# A minibinder against an archaeal ABM domain

The target was an ABM domain-containing protein from Archaea. Its binding site lay across largely nonpolar strands, bordered by loops and helices.

Target sequence: MNSVKDSLWLETVVCSARKGVDARLERMLEARQEMRRRTEGCVRAWVSRSMDGQPMFLLQAIYEDQESWHRSAKRVADELDSRDGGIETLLGGPPLVGIFSLDPSNLDLGKA

Starting binder, 63 residues: MKKANFSKGQIAFAAAVVKAYLENYSEEEAFKLLKDFLKDSPGLTDEMVKQLFDQALEYLAKQ

Here is the predicted structure of the unmutated complex.
């Protein structure tokens, strides 16, 4: 049983661009992760592309708690999706989202 | 019924999760666990999860 302070929230998203829009999708995903990084309670956020050159992306973000995760999602919806229409029309299909616990010791946070 | 377009990476990710569940659970139970695991995926319907599950099983069978 972990205390709230002993577990971070790791959001993992696997998605892919439909044909011809991978560069645009990647830039939109990077903007979303930048917004997440600027939101209180988001420890880290990044985008990775598959090593095989396919238009498949892995989004990961680390949050202090569930409220921080939801706060970041709301901010992205309110400030980016409202302006650019969101990423859904650029995707080949629905994104897959999984949530994992993460021990803070794996991130070397606040070096002693 | 609409057919969902999952990338090879999405199928591989789902297959890894399904393989882990199948170590201790039946196929029926593993499907329910996958559905719960992916419950926060926007626009992912139960029918789409079933399609993904079937593709994950095909992926595992080819290993």

All structures and binding effects here were model predictions, and experiments might show something different.

At the start, the binder's Phe6, Gln10, Leu38, Leu44 and Leu52 gathered around target Leu96, while its Phe13 and Phe37 met target Phe100. Binder Gln10 and Ser41 made hydrogen bonds to the target's backbone. Each trial altered the running best, initially this design, and was judged against it.

## 1. Positions 6 and 37

Leucine in place of Phe6, with tyrosine in place of Phe37, was predicted to be very harmful. The original rings had touched target Leu96 and target Gly98 and Phe100, respectively. The variant had no reliable binding pose, and either the smaller side chain or the added hydroxyl could have been responsible.

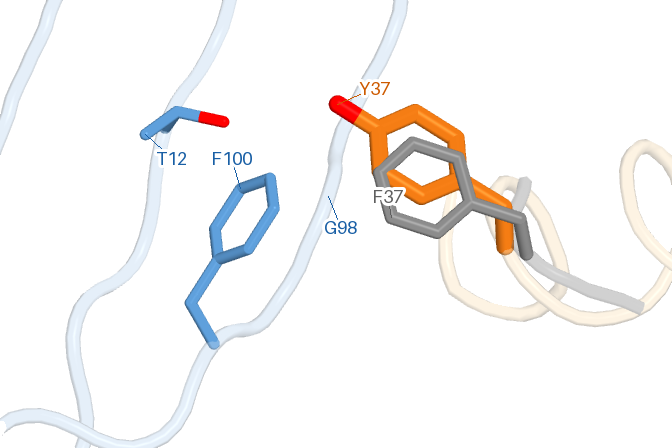
Tyrosine (orange) in place of Phe37 (gray), with target Thr12, Gly98 and Phe100 (blue). In every panel, a dashed line is a polar contact in that particular model; a bond that most other predictions lack is treated as absent in the text.

## 2. Position 40

Asparagine in place of Asp40 was predicted to be harmless but brought no clear gain, and was not kept. Both side chains rested against target Trp69, suggesting that this loop contact did not need a negative charge.

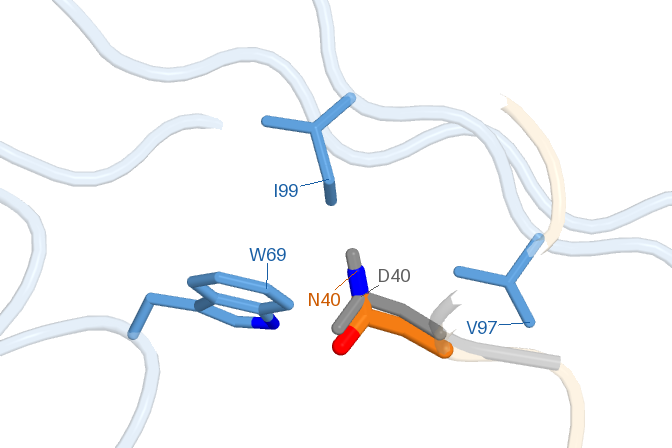
Asparagine in place of Asp40, with target Trp69, Val97 and Ile99.

## 3. Positions 13, 38, 40 and 44

This trial put glutamate in place of Phe13, phenylalanine in place of Leu38, arginine in place of Asp40 and asparagine in place of Leu44. The predicted effect was strongly negative. Phe13 had covered target Val14 and Phe100, and Leu44 target Pro94 and Leu96. Polar replacements probably suited these surfaces poorly, though no swap was isolated.

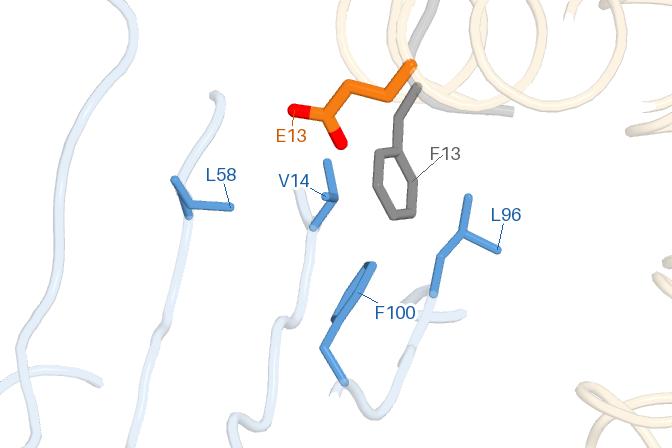
Glutamate in place of Phe13, overlaid on the earlier pose, with target Val14, Leu96 and Phe100.

## 4. Position 10

Isoleucine in place of Gln10 had a strongly negative predicted effect. From the binder's first helix, glutamine had hydrogen-bonded to the backbone of target Val14 and Pro94 while lying against Val14 and Leu96. Isoleucine's side chain cannot form such bonds, a likely reason that no convincing complex emerged.

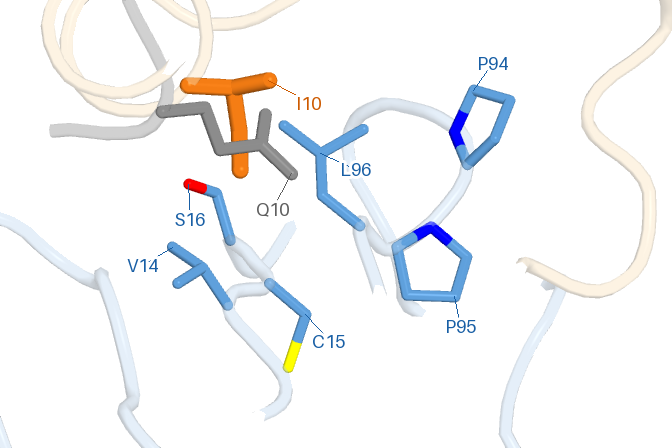
Isoleucine in place of Gln10, with target Val14, Pro94 and Leu96.

## 5. Positions 10 and 40

Together, alanine in place of Gln10 and serine in place of Asp40 were predicted to be very harmful. Alanine lacked both the reach and the amide to link target Val14 and Pro94. That loss may have sufficed, although the swap beside target Trp69 could have contributed.

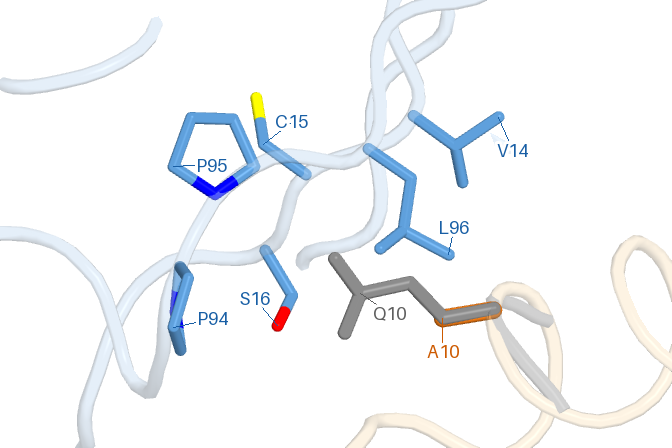
Alanine in place of Gln10, overlaid on the earlier pose, with target Val14, Pro94 and Leu96.

## 6. Positions 6 and 37

With leucine in place of Phe6 and lysine in place of Phe37, the predicted effect was sharply negative. Lysine offered a flexible, charged chain where a flat ring had covered target Gly98 and Phe100. Because trial 1 shared the leucine swap, losing Phe6 remained another possible cause.

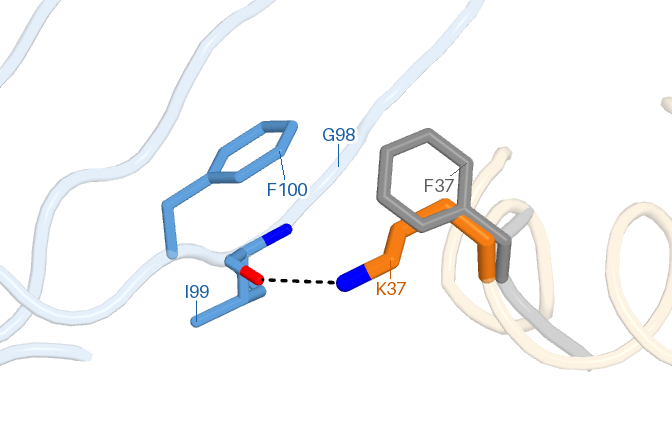
Lysine in place of Phe37, with target Gly98, Ile99 and Phe100.

## 7. Positions 37, 38, 40 and 42

The swaps were leucine in place of Phe37, glutamine in place of Leu38, arginine in place of Asp40 and threonine in place of Pro42. The set was predicted to be severely harmful. The original residues, in the second helix and following loop, had met target Gly98, Phe100, Leu96, Trp69 and Pro95. Disturbing so much nonpolar contact plausibly unseated the binder.

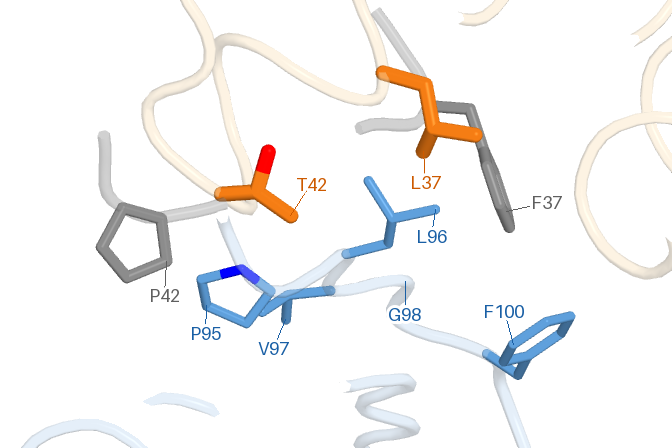
Leucine in place of Phe37 and threonine in place of Pro42, overlaid on the earlier pose, with target Pro95, Gly98 and Phe100.

## 8. Positions 10, 40, 41 and 42

Proline in place of Gln10 came with asparagine in place of Asp40, alanine in place of Ser41 and glutamate in place of Pro42. Their predicted effect was strongly negative. The side chains that had bonded to the backbone of target Val14, Pro94 and Val97 were gone, and proline may also have distorted the first helix.

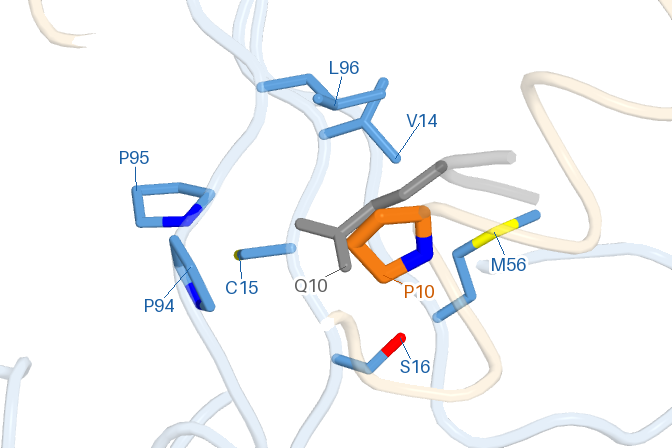
Proline in place of Gln10, with target Val14, Pro94 and Leu96.

## 9. Positions 37 and 52

Tyrosine in place of Phe37, paired with aspartate in place of Leu52, was predicted to be very harmful. Leu52 had reached target Leu96 from the third helix, and burying a charge there would probably be costly. Tyrosine's own effect beside target Phe100 again could not be separated.

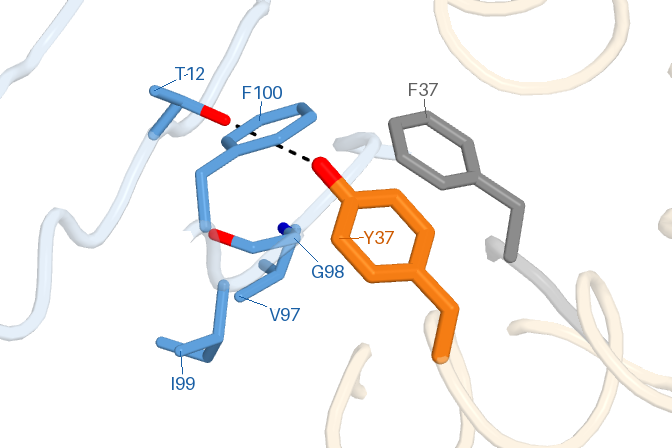
Tyrosine in place of Phe37, with target Thr12, Gly98 and Phe100.

## 10. Position 9

Alanine in place of Gly9 had a strongly positive predicted effect, and the variant became the running best. Glycine had only grazed target Val14 and Met56, whereas alanine settled against Met56. Binder Ser7 also gained contact with Met56, and binder Phe13 reached target Leu96 as binder Phe6 left it. The added methyl group probably filled a small gap, and may have steadied the first helix.

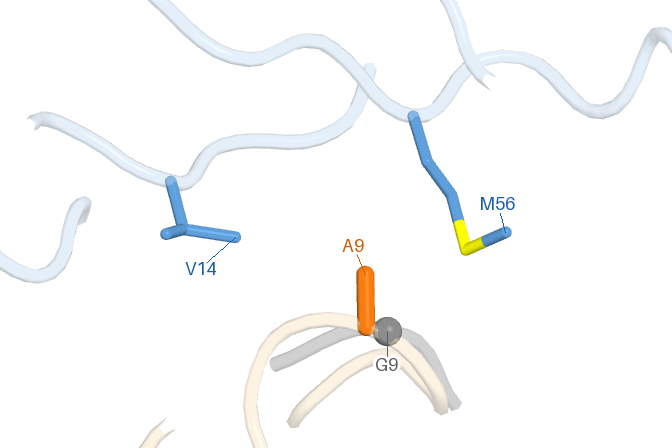
Alanine in place of Gly9, with target Val14 and Met56.

## 11. Positions 37 and 38

Leucine in place of Phe37 and serine in place of Leu38 were jointly predicted to be very harmful. These neighbours had covered target Gly98, Phe100 and Leu96. Both replacements were smaller, and serine was polar, so the second helix may have covered the target's strand less well.

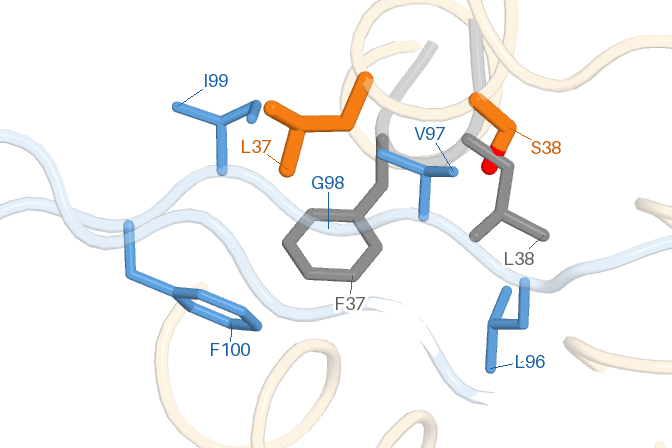
Leucine in place of Phe37 and serine in place of Leu38, with target Leu96, Gly98 and Phe100.

## 12. Positions 37 and 38

For leucine in place of Phe37 with lysine in place of Leu38, the predicted effect was strongly negative. Lysine was longer than serine but put a charge at a position facing target Leu96. Trials 7, 11 and 12 all removed the ring at 37 and made 38 polar, so either change could explain their results.

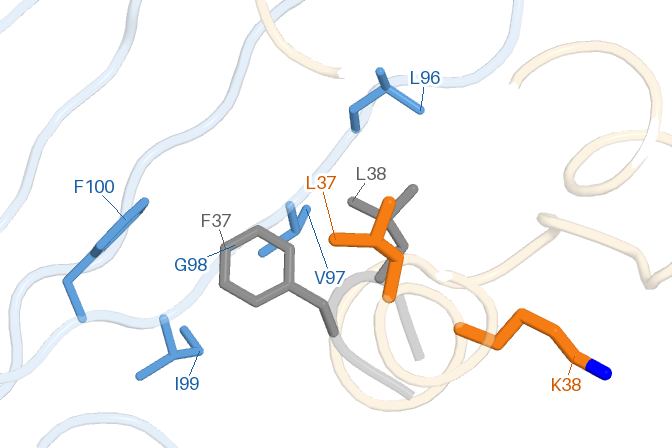
Leucine in place of Phe37 and lysine in place of Leu38, overlaid on the earlier pose, with target Leu96, Gly98 and Phe100.

## 13. Positions 5 and 30

Tyrosine in place of Asn5, with serine in place of Ala30, was predicted to be helpful, and both were carried forward. Asparagine had merely brushed target Gly92 and Gly93, while tyrosine lay against Gly92, where the absence of a side chain can let a ring approach the backbone. Position 30 made no lasting target contact before or after, leaving tyrosine the likelier, though unproven, contributor.

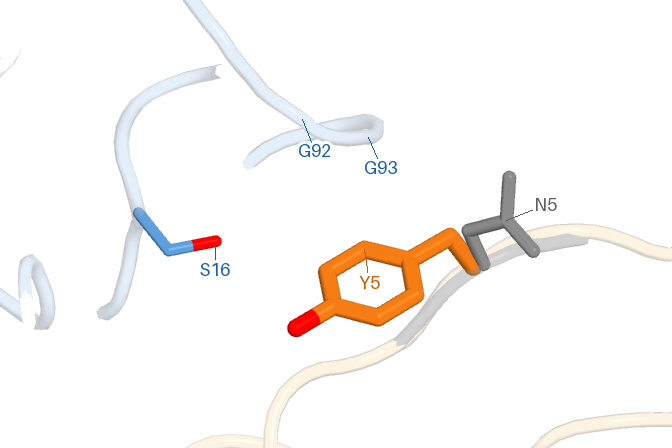
Tyrosine in place of Asn5, with target Ser16, Gly92 and Gly93.

## 14. Positions 10 and 38

Histidine in place of both Gln10 and Leu38 was predicted to be severely harmful. Both original residues had touched target Leu96. Histidine can form hydrogen bonds, but its rigid ring may not have matched glutamine's reach to the backbone of target Val14 and Pro94. It also made position 38 more polar.

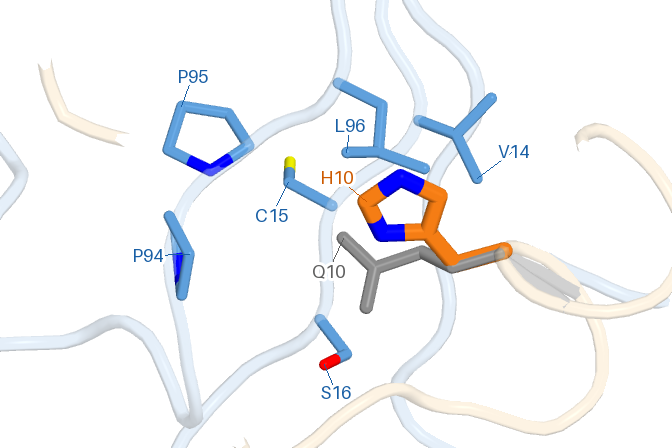
Histidine in place of Gln10, overlaid on the earlier pose, with target Val14, Pro94 and Leu96.

## 15. Positions 8, 40, 47 and 55

This trial put arginine in place of Lys8, asparagine in place of Asp40, aspartate in place of Glu47 and glutamate in place of Gln55. The predicted effect was positive, and all four entered the running best. Lysine had scarcely reached target Met56, whereas arginine formed a salt bridge with target Asp52. Binder Phe6 also gained contact with target Pro94. Position 40 stayed against target Trp69, and positions 47 and 55 remained without stable target contacts. The salt bridge was a plausible source of the gain, but arginine was not tested alone.

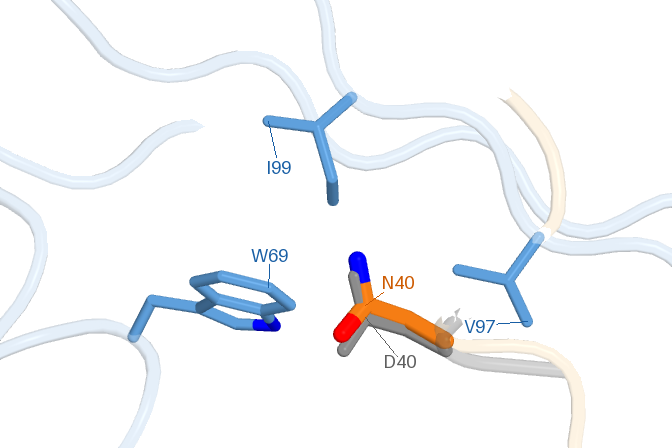
Asparagine in place of Asp40, with target Trp69, Val97 and Ile99.

## 16. Positions 13 and 42

Isoleucine in place of Phe13, with methionine in place of Pro42, had a sharply negative predicted effect. Phe13 had by now spanned target Thr12, Val14, Leu96 and Phe100, a patch probably too broad for isoleucine. Losing proline may also have loosened the binder's loop beside target Pro95.

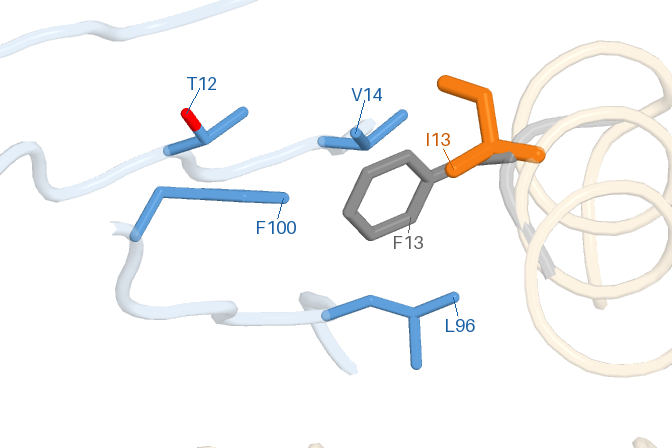
Isoleucine in place of Phe13, with target Thr12, Val14, Leu96 and Phe100.

## 17. Positions 5, 13, 40 and 42

The swaps were tryptophan in place of Tyr5, leucine in place of Phe13, aspartate in place of Asn40 and methionine in place of Pro42. The combination was predicted to be very harmful. Like trial 16, it removed the ring beside target Phe100 and the proline beside target Pro95. Those shared losses could explain the result, leaving tryptophan's fit at target Gly92 unresolved.

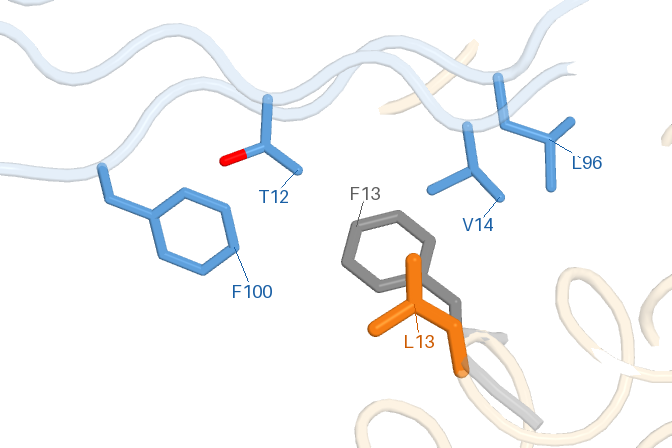
Leucine in place of Phe13, overlaid on the earlier pose, with target Thr12, Val14, Leu96 and Phe100.

## 18. Positions 10 and 41

With tyrosine in place of Gln10 and methionine in place of Ser41, the predicted effect was strongly negative. Methionine could not reproduce serine's hydrogen bond to the backbone of target Val97, and tyrosine was probably too bulky for glutamine's place between target Val14 and Pro94.

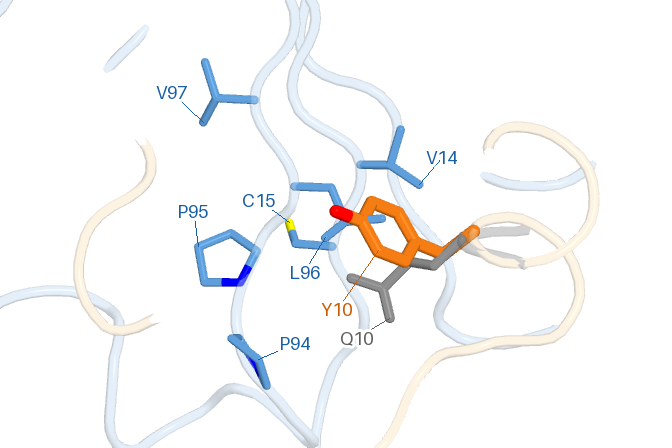
Tyrosine in place of Gln10, overlaid on the earlier pose, with target Val14, Pro94 and Leu96.

## The final design and what the predictions favored

The best design came from trial 15 and was predicted to be far better than the start, with a confidently modelled interface. It carried Tyr5, Arg8, Ala9, Ser30, Asn40, Asp47 and Glu55.

Final sequence: MKKAYFSRAQIAFAAAVVKAYLENYSEEESFKLLKDFLKNSPGLTDDMVKQLFDEALEYLAKQ

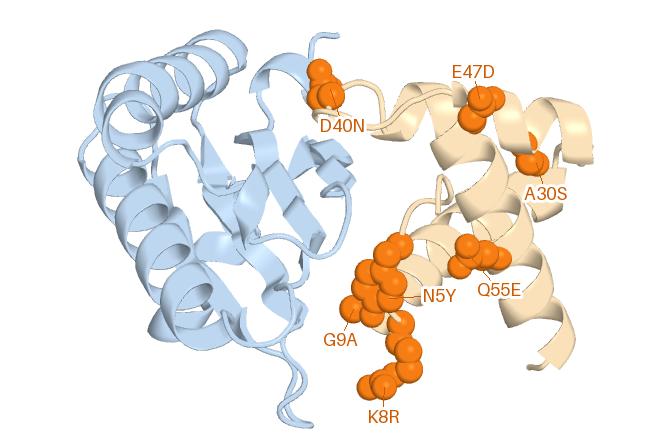
The final complex, with the target pale blue, the binder pale orange and side chains that differ from the start as orange spheres.

The predictions favored a nonpolar face anchored by hydrogen bonds to the target's backbone. Binder Leu38, Leu44 and Leu52 surrounded target Leu96, the aromatic rings of binder Phe13 and Phe37 met target Phe100, and binder Pro42 lay against target Pro95. The binder's Gln10 amide and small Ser41 hydroxyl supplied the anchors. Of these residues only Gln10 was changed alone, so support for the others came from combined swaps.

Gains accompanied new contacts around this core: most clearly a small alanine at position 9 against target Met56, and less certainly a tyrosine at 5 against target Gly92 and an arginine at 8 paired with target Asp52. Position 40 accepted aspartate or asparagine. The predictions argued against replacing Gln10, and against combinations that removed the central rings, altered Ser41 or Pro42, or put polar or charged groups in place of the leucines around target Leu96.